# Minibinder mutations against a FecR domain-containing protein

The target is a FecR domain-containing protein from Bacillales.

Target sequence: MAKLSKSGAFHFTTSGTKALFVVPKGVDGTIAISNNSNKAFVLLLNGAITISVKPYTIARIGTLSGGFSTRVAIRTRGAVNGAFIFQQT

Starting binder sequence: SAMRREFERVRRTREFRDFRVESEEPRLRRAGGGRYAIWRLYRPLEPGSPRVEDVFLIFAQPLDAPDDGDATTVFTVSMPDGLSPDDLRVPED

Co-folded model of the target and the binder:
């Protein structure tokens, strides 16, 4: 059975909340999000949990989703660049 | 509760059983239609190191889920270089 894997790069130039991807309900995995820019951005999980991601660093989140999906987004103030990887475990 | 049960299960897994828990009582939050319980775990980054690796275990259920229901979502957030414990927030509405 194939495991879910998602990845992508992002290049945002405007401020605001930008959706990146969604981990489906019942899917466990790991998320890595890199900030490849000189500005911090905020990582949001389901619009409720916020994590500040400093310039040129990586945030790592594990998910053991049993109740509802996980909407992954970032909130930016101006231009940011980065990438994300999700791998189902 | 379901969140306590899941926390106890997860903390005994190979990934987390070497971590110490900051407090046996979770921080409790309600936000965005969910209930959240948050535990902080930590361990030395290297044997003998004064620096620690922080992991937040975050458990969530929909507000309409029964307390003893199975609908618990777990987030684990590792705090590597560039993230501090103060950078993680679950604001209350």
């Amino acid at each position: 059975m194939a495991k879910l894997s998602k990845s992508g790069a992002f290049h945002f130039t405007t401020s605001g909340t930008k959706a990146l991807f969604v981990v489906p309900k019942g899917v466990d995995g790991t998320i890595a999000i890199s900030n490849n820019s000189n500005k911090a951005f905020v990582l949001l999980l389901n619009g409720a949990i916020t994590i500040s991601v400093k310039p040129y660093t990586i945030a790592r989140i594990g998910t053991l989703s049993g109740g509802f999906s996980t909407r992954v987004a970032i909130r930016t103030r101006g231009a940011v660049n980065g990438a994300f990887i999700f791998q189902q475990t | 509760s379901a969140m306590r049960r899941e926390f106890e299960r997860v903390r005994r897994t190979r990934e987390f059983r070497d971590f110490r828990v900051e407090s046996e009582e979770p921080r409790l939050r309600r936000a965005g239609g969910g209930r959240y319980a948050i535990w902080r775990l930590y361990r030395p980054l290297e044997p003998g190191s004064p620096r620690v690796e922080d992991v937040f275990l975050i458990f969530a259920q929909p507000l309409d889920a029964p307390d003893d229901g199975d609908a618990t979502t777990v987030f684990t957030v590792s705090m590597p270089d560039g993230l501090s414990p103060d950078d993680l927030r679950v604001p209350e509405d």

All structures and binding effects here are computed, not measured.

## Trial 1: A60N

With the binder mutation A60N, predicted binding stays about the same. A60, on the binder's third strand, packs against target F68, while the polar asparagine only grazes that ring. Binder P62 and V74 lose packing on target F68 and L64, and binder T72 gains some on target G66. The starting design remains the current lead.

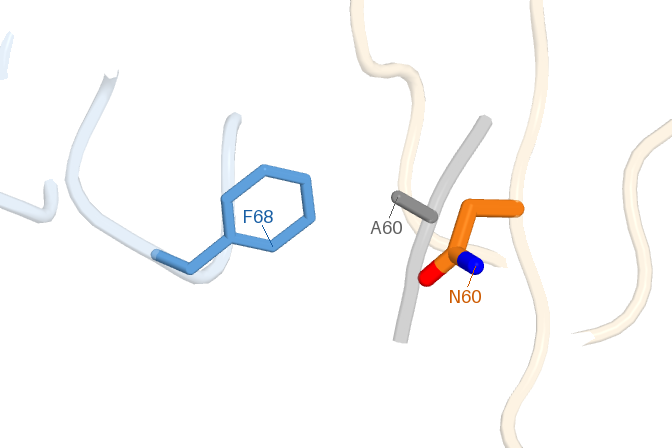
A60N beside target F68, with the old side chain gray, the new one orange and the target blue. These views use one predicted model apiece and draw its polar contacts as dashes; the description keeps to bonds found in a majority of the models.

## Trial 2: T72P

T72P leaves the binder about equally potent in the prediction. This loop threonine only skims target residues L64 to G67, and proline likewise skims S65 and G66, so there is probably little to lose. The mutation is not kept.

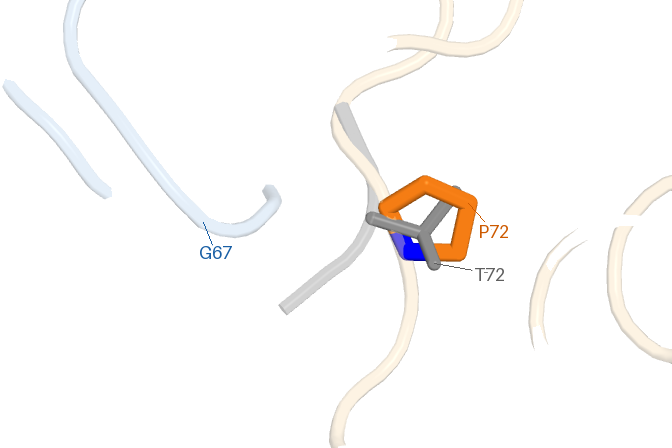
T72P with target G67.

## Trial 3: R89N

R89N greatly strengthens the predicted interaction. Near the binder's C-terminus, R89 pairs backbone to backbone with target T50. N89 keeps that pairing and adds a hydrogen bond from its backbone to the T50 side chain, while binder A71 gains a backbone bond with target G67. The shorter residue may let the tail settle against the target strand. This becomes the current lead.

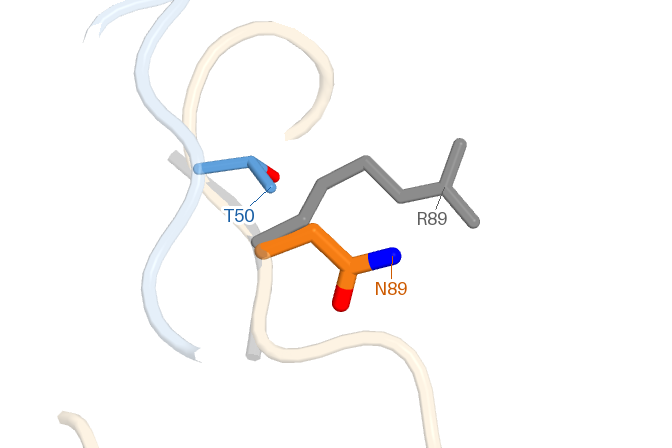
R89N with target T50.

## Trial 4: A71V and N89E

Owing to A71V and N89E, the modelled complex weakens sharply. In the binder's loop, V71 loses alanine's backbone bond with target G67. E89 gives up the hydrogen bonds to target T50, and binder F75 and V90 come off target I49. Either mutation could be responsible, and neither is kept.

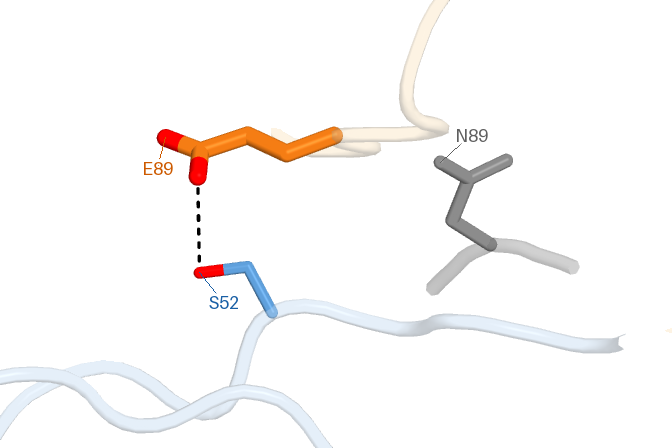
N89E near target S52, with the old binder overlaid on the new pose.

## Trial 5: F75L and D87Y

F75L and D87Y together render the binder far less potent in the model. F75, on the fourth strand, packs against target L45, I49, I61, T63 and T70, a largely nonpolar patch that the smaller leucine hardly reaches. In the tail, Y87 loses aspartate's salt bridge to target K54 and its backbone bond with S52. Both losses plausibly matter, and the current lead stands.

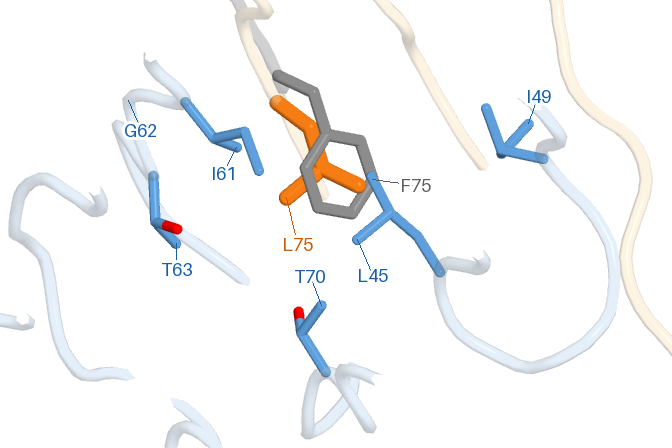
F75L among target L45, I49, I61, G62, T63 and T70.

## Trial 6: Q61P and V77L

Q61P with V77L greatly weakens the predicted interaction, leaving no reliable bound arrangement. Beforehand, binder Q61 only brushes target F68, while V77 packs on target I51 and I61. Proline may disrupt the third strand, or leucine may fit the fourth poorly, but no dependable contacts remain to decide. Both are dropped.

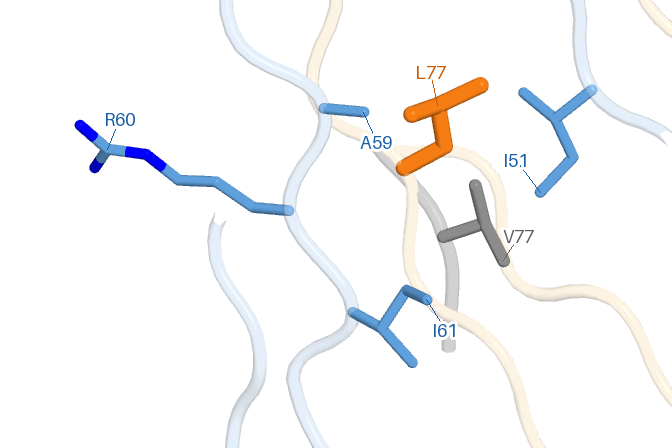
V77L with target I51, A59, R60 and I61.

## Trial 7: D70M and F75Y

Owing to D70M and F75Y, the modelled complex strengthens. Binder loop position 70 is only marginally in contact with target G66, before and after. Y75 keeps all of phenylalanine's packing and adds a hydrogen bond to target T70. A hydroxyl meeting a polar residue in this patch is the likelier explanation, though methionine may contribute. Both mutations enter the current lead.

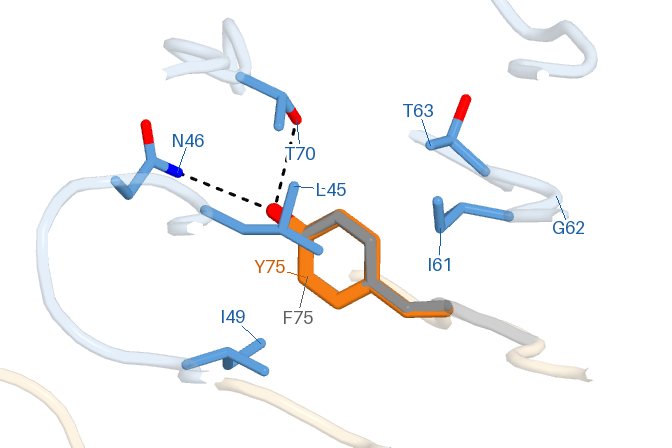
F75Y among target L45, N46, I49, I61, G62, T63 and T70.

## Trial 8: S78G and N89Q

S78G and N89Q make the binder far less potent, by prediction. G78 retains the backbone bond with target R60, and Q89 retains the bonds with target T50. Only binder Y75's packing on target I61 disappears, which seems too little to explain the drop. Glycine may loosen the fourth strand. Neither mutation is kept.

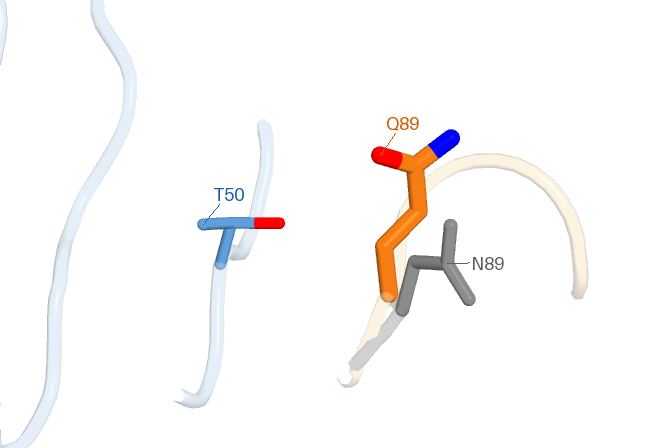
N89Q with target T50.

## Trial 9: A71W and L88S

A71W with L88S greatly weakens the computed interaction. Binder position 71 makes no lasting contact as either residue. L88 packs on target I51, whereas the small, polar serine has no stable contact. Its neighbors D87 and N89 lose their backbone bonds with target S52 and T50, and the salt bridge to K54 goes too, suggesting a detached tail. The current lead is unchanged.

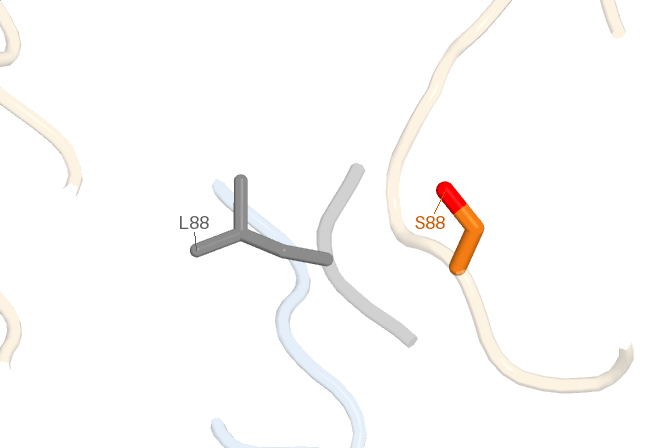
L88S with the old binder overlaid on the new pose and no target residue near enough to draw.

## Trial 10: M79I and L83N

Owing to M79I and L83N, predicted binding falls steeply. Just past the binder's fourth strand, M79 packs on target A59, while isoleucine packs on I51 instead. Loop residue L83 lightly touches target I51 and S52, and asparagine loses even that. A new hydrogen bond from binder G82's backbone to target K54 does not make up the difference. Both mutations are discarded.

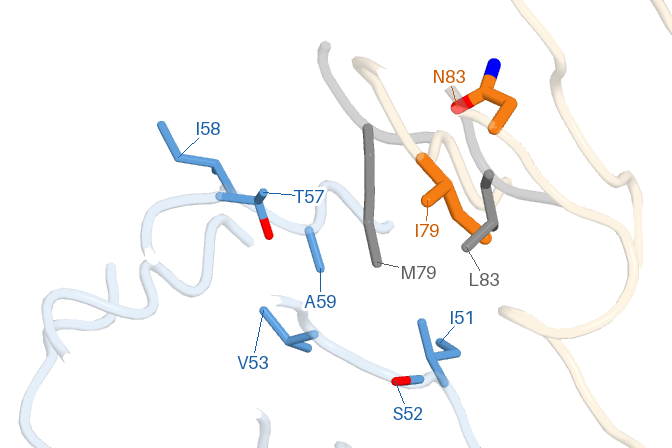
M79I and L83N with target I51, S52, V53, T57, I58 and A59.

## Trial 11: P62E and Y75F

P62E and Y75F are expected to render the binder far less potent. On the third strand, E62 still packs on target F68, as proline does. Returning to F75 removes the hydrogen bond to target T70 and the packing on I61. This fits a useful role for the hydroxyl, but the added charge at 62 could also be costly. The current lead stays.

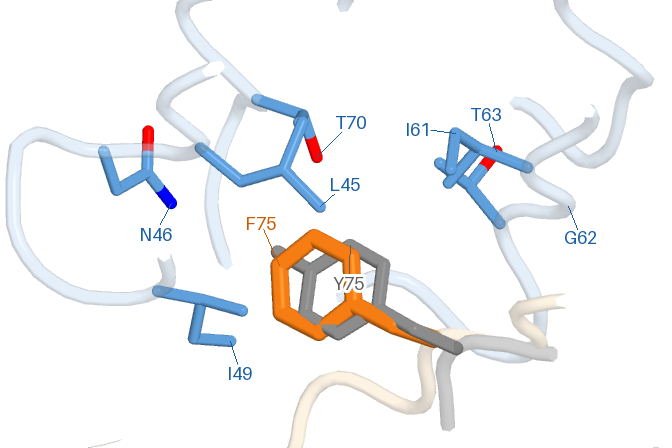
Y75F among target L45, N46, I49, I61, G62, T63 and T70.

## Trial 12: A60Q and M79I

A60Q with M79I greatly weakens the predicted interaction. Q60 packs on target F68, which alanine only grazes in the current lead, and I79 this time keeps methionine's packing on target A59. The contacts do not explain the loss, although M79I is shared with trial 10. Neither mutation is kept.

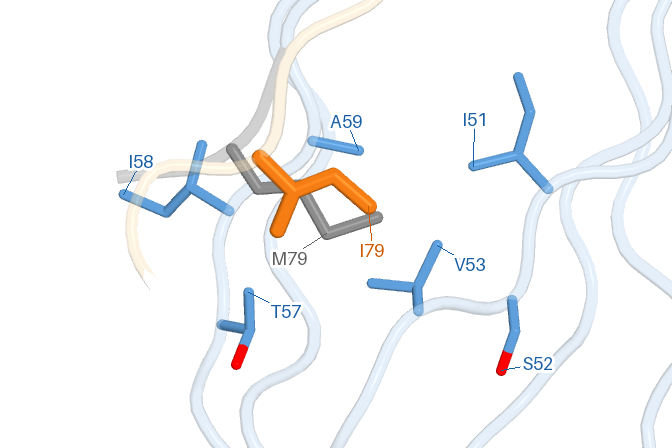
M79I with target I51, S52, V53, T57, I58 and A59.

## Trial 13: T73F and S78W

Owing to T73F and S78W, the modelled complex weakens substantially. Both aromatics gain packing, F73 on target L64 and W78 on target R60, whose backbone bond survives. However, binder P62, V74 and V77 lose their packing on target F68, L64 and I61, respectively. Bulk on the fourth strand may displace its neighbors. The pair is dropped.

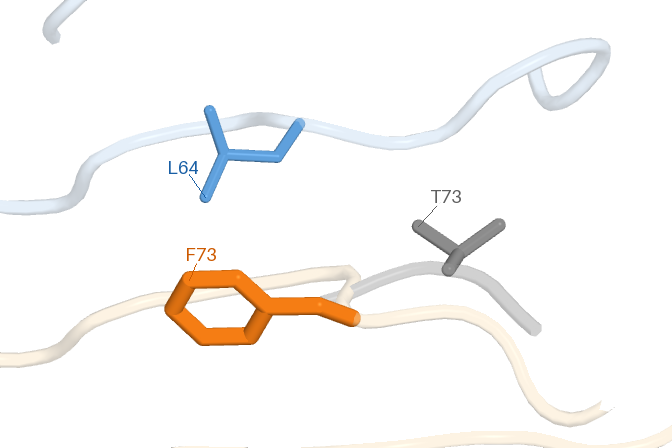
T73F beside target L64, with the old binder overlaid on the new pose.

## Trial 14: V74T and M79F

V74T and M79F leave the binder far less potent in the model. On the fourth strand, T74 keeps the backbone bond with target L64 but loses valine's packing there, perhaps because a hydroxyl replaces a methyl. F79 reaches target I51 as well as A59. The two effects cannot be separated, and the current lead holds.

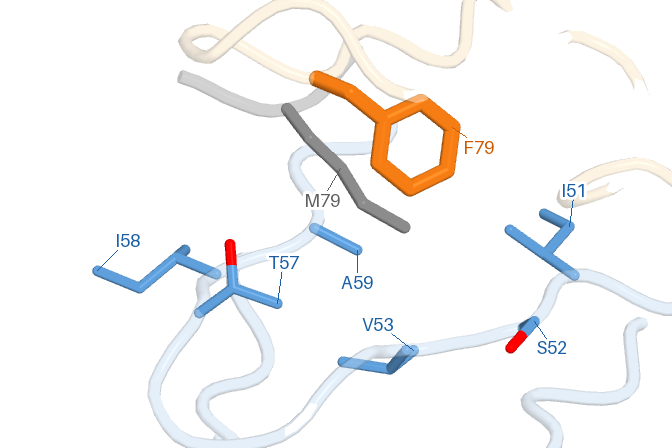
M79F with target I51, S52, V53, T57, I58 and A59.

## Trial 15: A71P

A71P greatly weakens the predicted interaction. Neither residue holds a contact with the target, and binder T72 even gains packing and a backbone bond with target G67. The contacts offer no explanation. Since the valine and tryptophan variants also fare badly, albeit in pairs, this loop may need a small, adaptable residue. A71 stays.

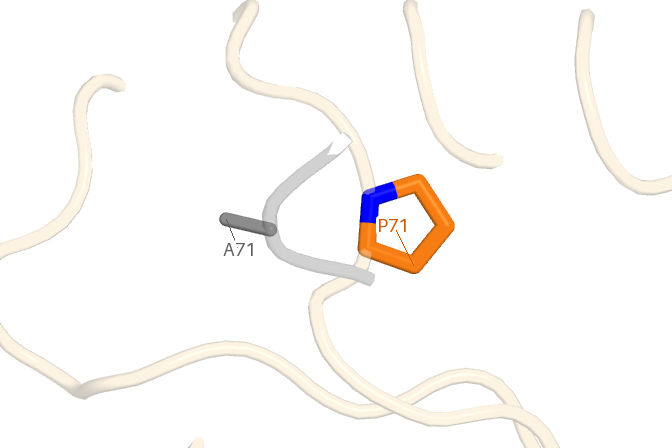
A71P with the old binder overlaid on the new pose and no target residue near enough to draw.

## Trial 16: M79Q

Owing to M79Q, the computed complex weakens. Glutamine keeps the packing on target A59 and adds a hydrogen bond to the backbone of target S52. Taken with the isoleucine and phenylalanine variants, this suggests the site prefers a side chain that is both flexible and nonpolar. M79 is retained.

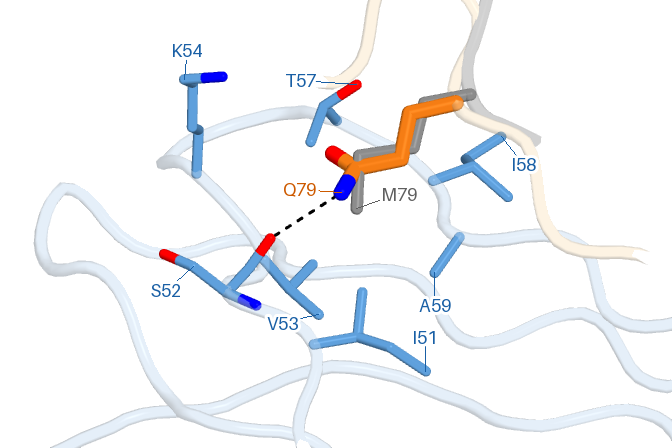
M79Q with target I51, S52, V53, K54, T57, I58 and A59.

## Trial 17: L88V

L88V renders the binder more potent in the prediction. Valine gives up leucine's packing on target I51 and only brushes T50, while binder V90 gains packing on target A48. The contacts explain little of the gain. Valine favors an extended backbone and, unlike serine, stays nonpolar, which may help align the tail. This becomes the current lead.

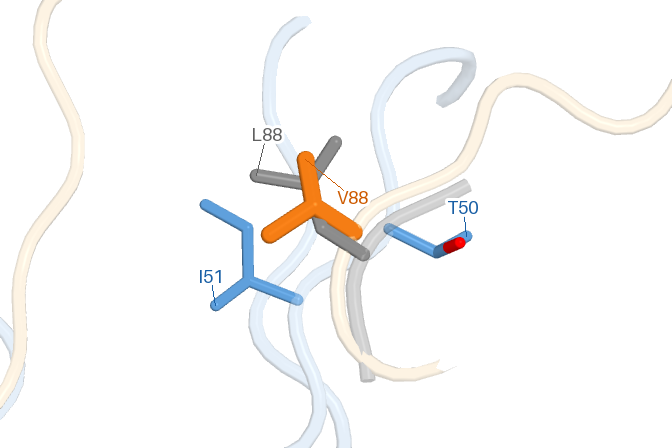
L88V with target T50 and I51.

## Trial 18: T73H and S78E

T73H with S78E greatly weakens the predicted interaction. In the current lead, T73 hydrogen-bonds to the backbone of target G66 and G67, and histidine trades this for packing on L64. E78 keeps the backbone bond with target R60 but forms no salt bridge to it. The lost threonine bonds may matter, though neither mutation is tested alone. Both are dropped.

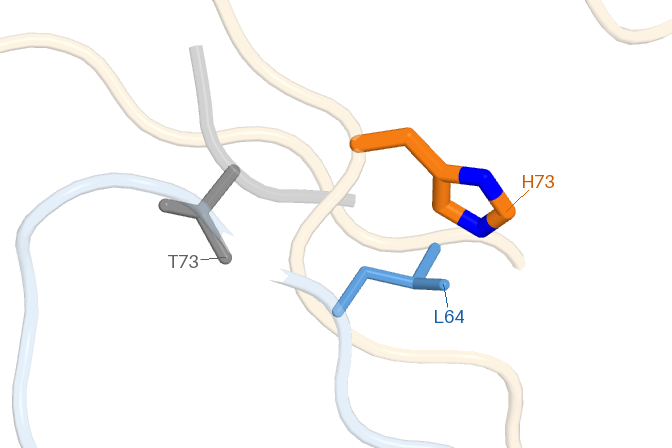
T73H beside target L64, with the old binder overlaid on the new pose.

## The final design

The best design comes from trial 17 and carries D70M, F75Y, L88V and R89N. Its interface is modelled with confidence, and its predicted binding is far better than the starting design's.

Final binder sequence: SAMRREFERVRRTREFRDFRVESEEPRLRRAGGGRYAIWRLYRPLEPGSPRVEDVFLIFAQPLDAPDDGMATTVYTVSMPDGLSPDDVNVPED

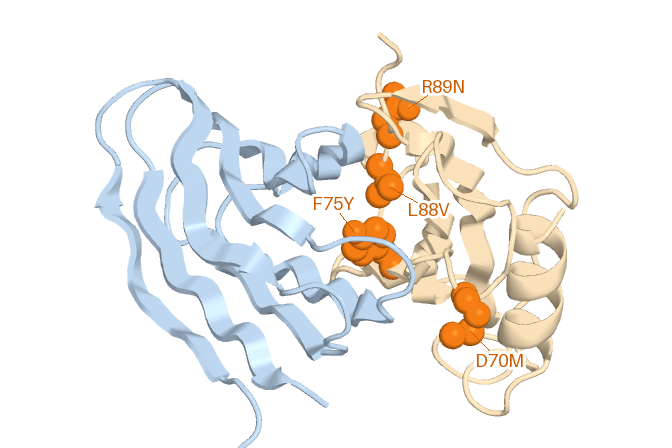
The final complex, with the target pale blue, the binder pale orange and the mutated side chains as orange spheres.

## What the target wants

The predictions favor a binder that pairs with target strands in two places. Binder V74, T76 and S78 bond to the backbone of target L64, G62 and R60, while tail residues D87 and N89 pair with target S52 and T50.

Between these, the predictions favor nonpolar packing. Binder position 75 suits an aromatic against target L45, I49 and I61, preferably tyrosine, whose hydroxyl reaches T70. Valines at 74 and 77 cover target L64, I51 and I61, and flexible M79 covers V53 and A59. Binder Y36, I58 and V90 also pack on target I49, with A60 and P62 on F68.

At the margins, the favored binder residues are threonine at 73 for the target's G66–G67 backbone, aspartate at 87 for target K54, valine at 88 and asparagine at 89. Proline at 71 and glutamine at 79 each lower predicted binding on their own. Bulky residues at 73, replacements for S78 and a smaller residue at 75 also look unfavorable, though only from paired mutations. An added contact is no guarantee of a predicted gain, especially when it comes at the cost of existing packing or backbone pairing.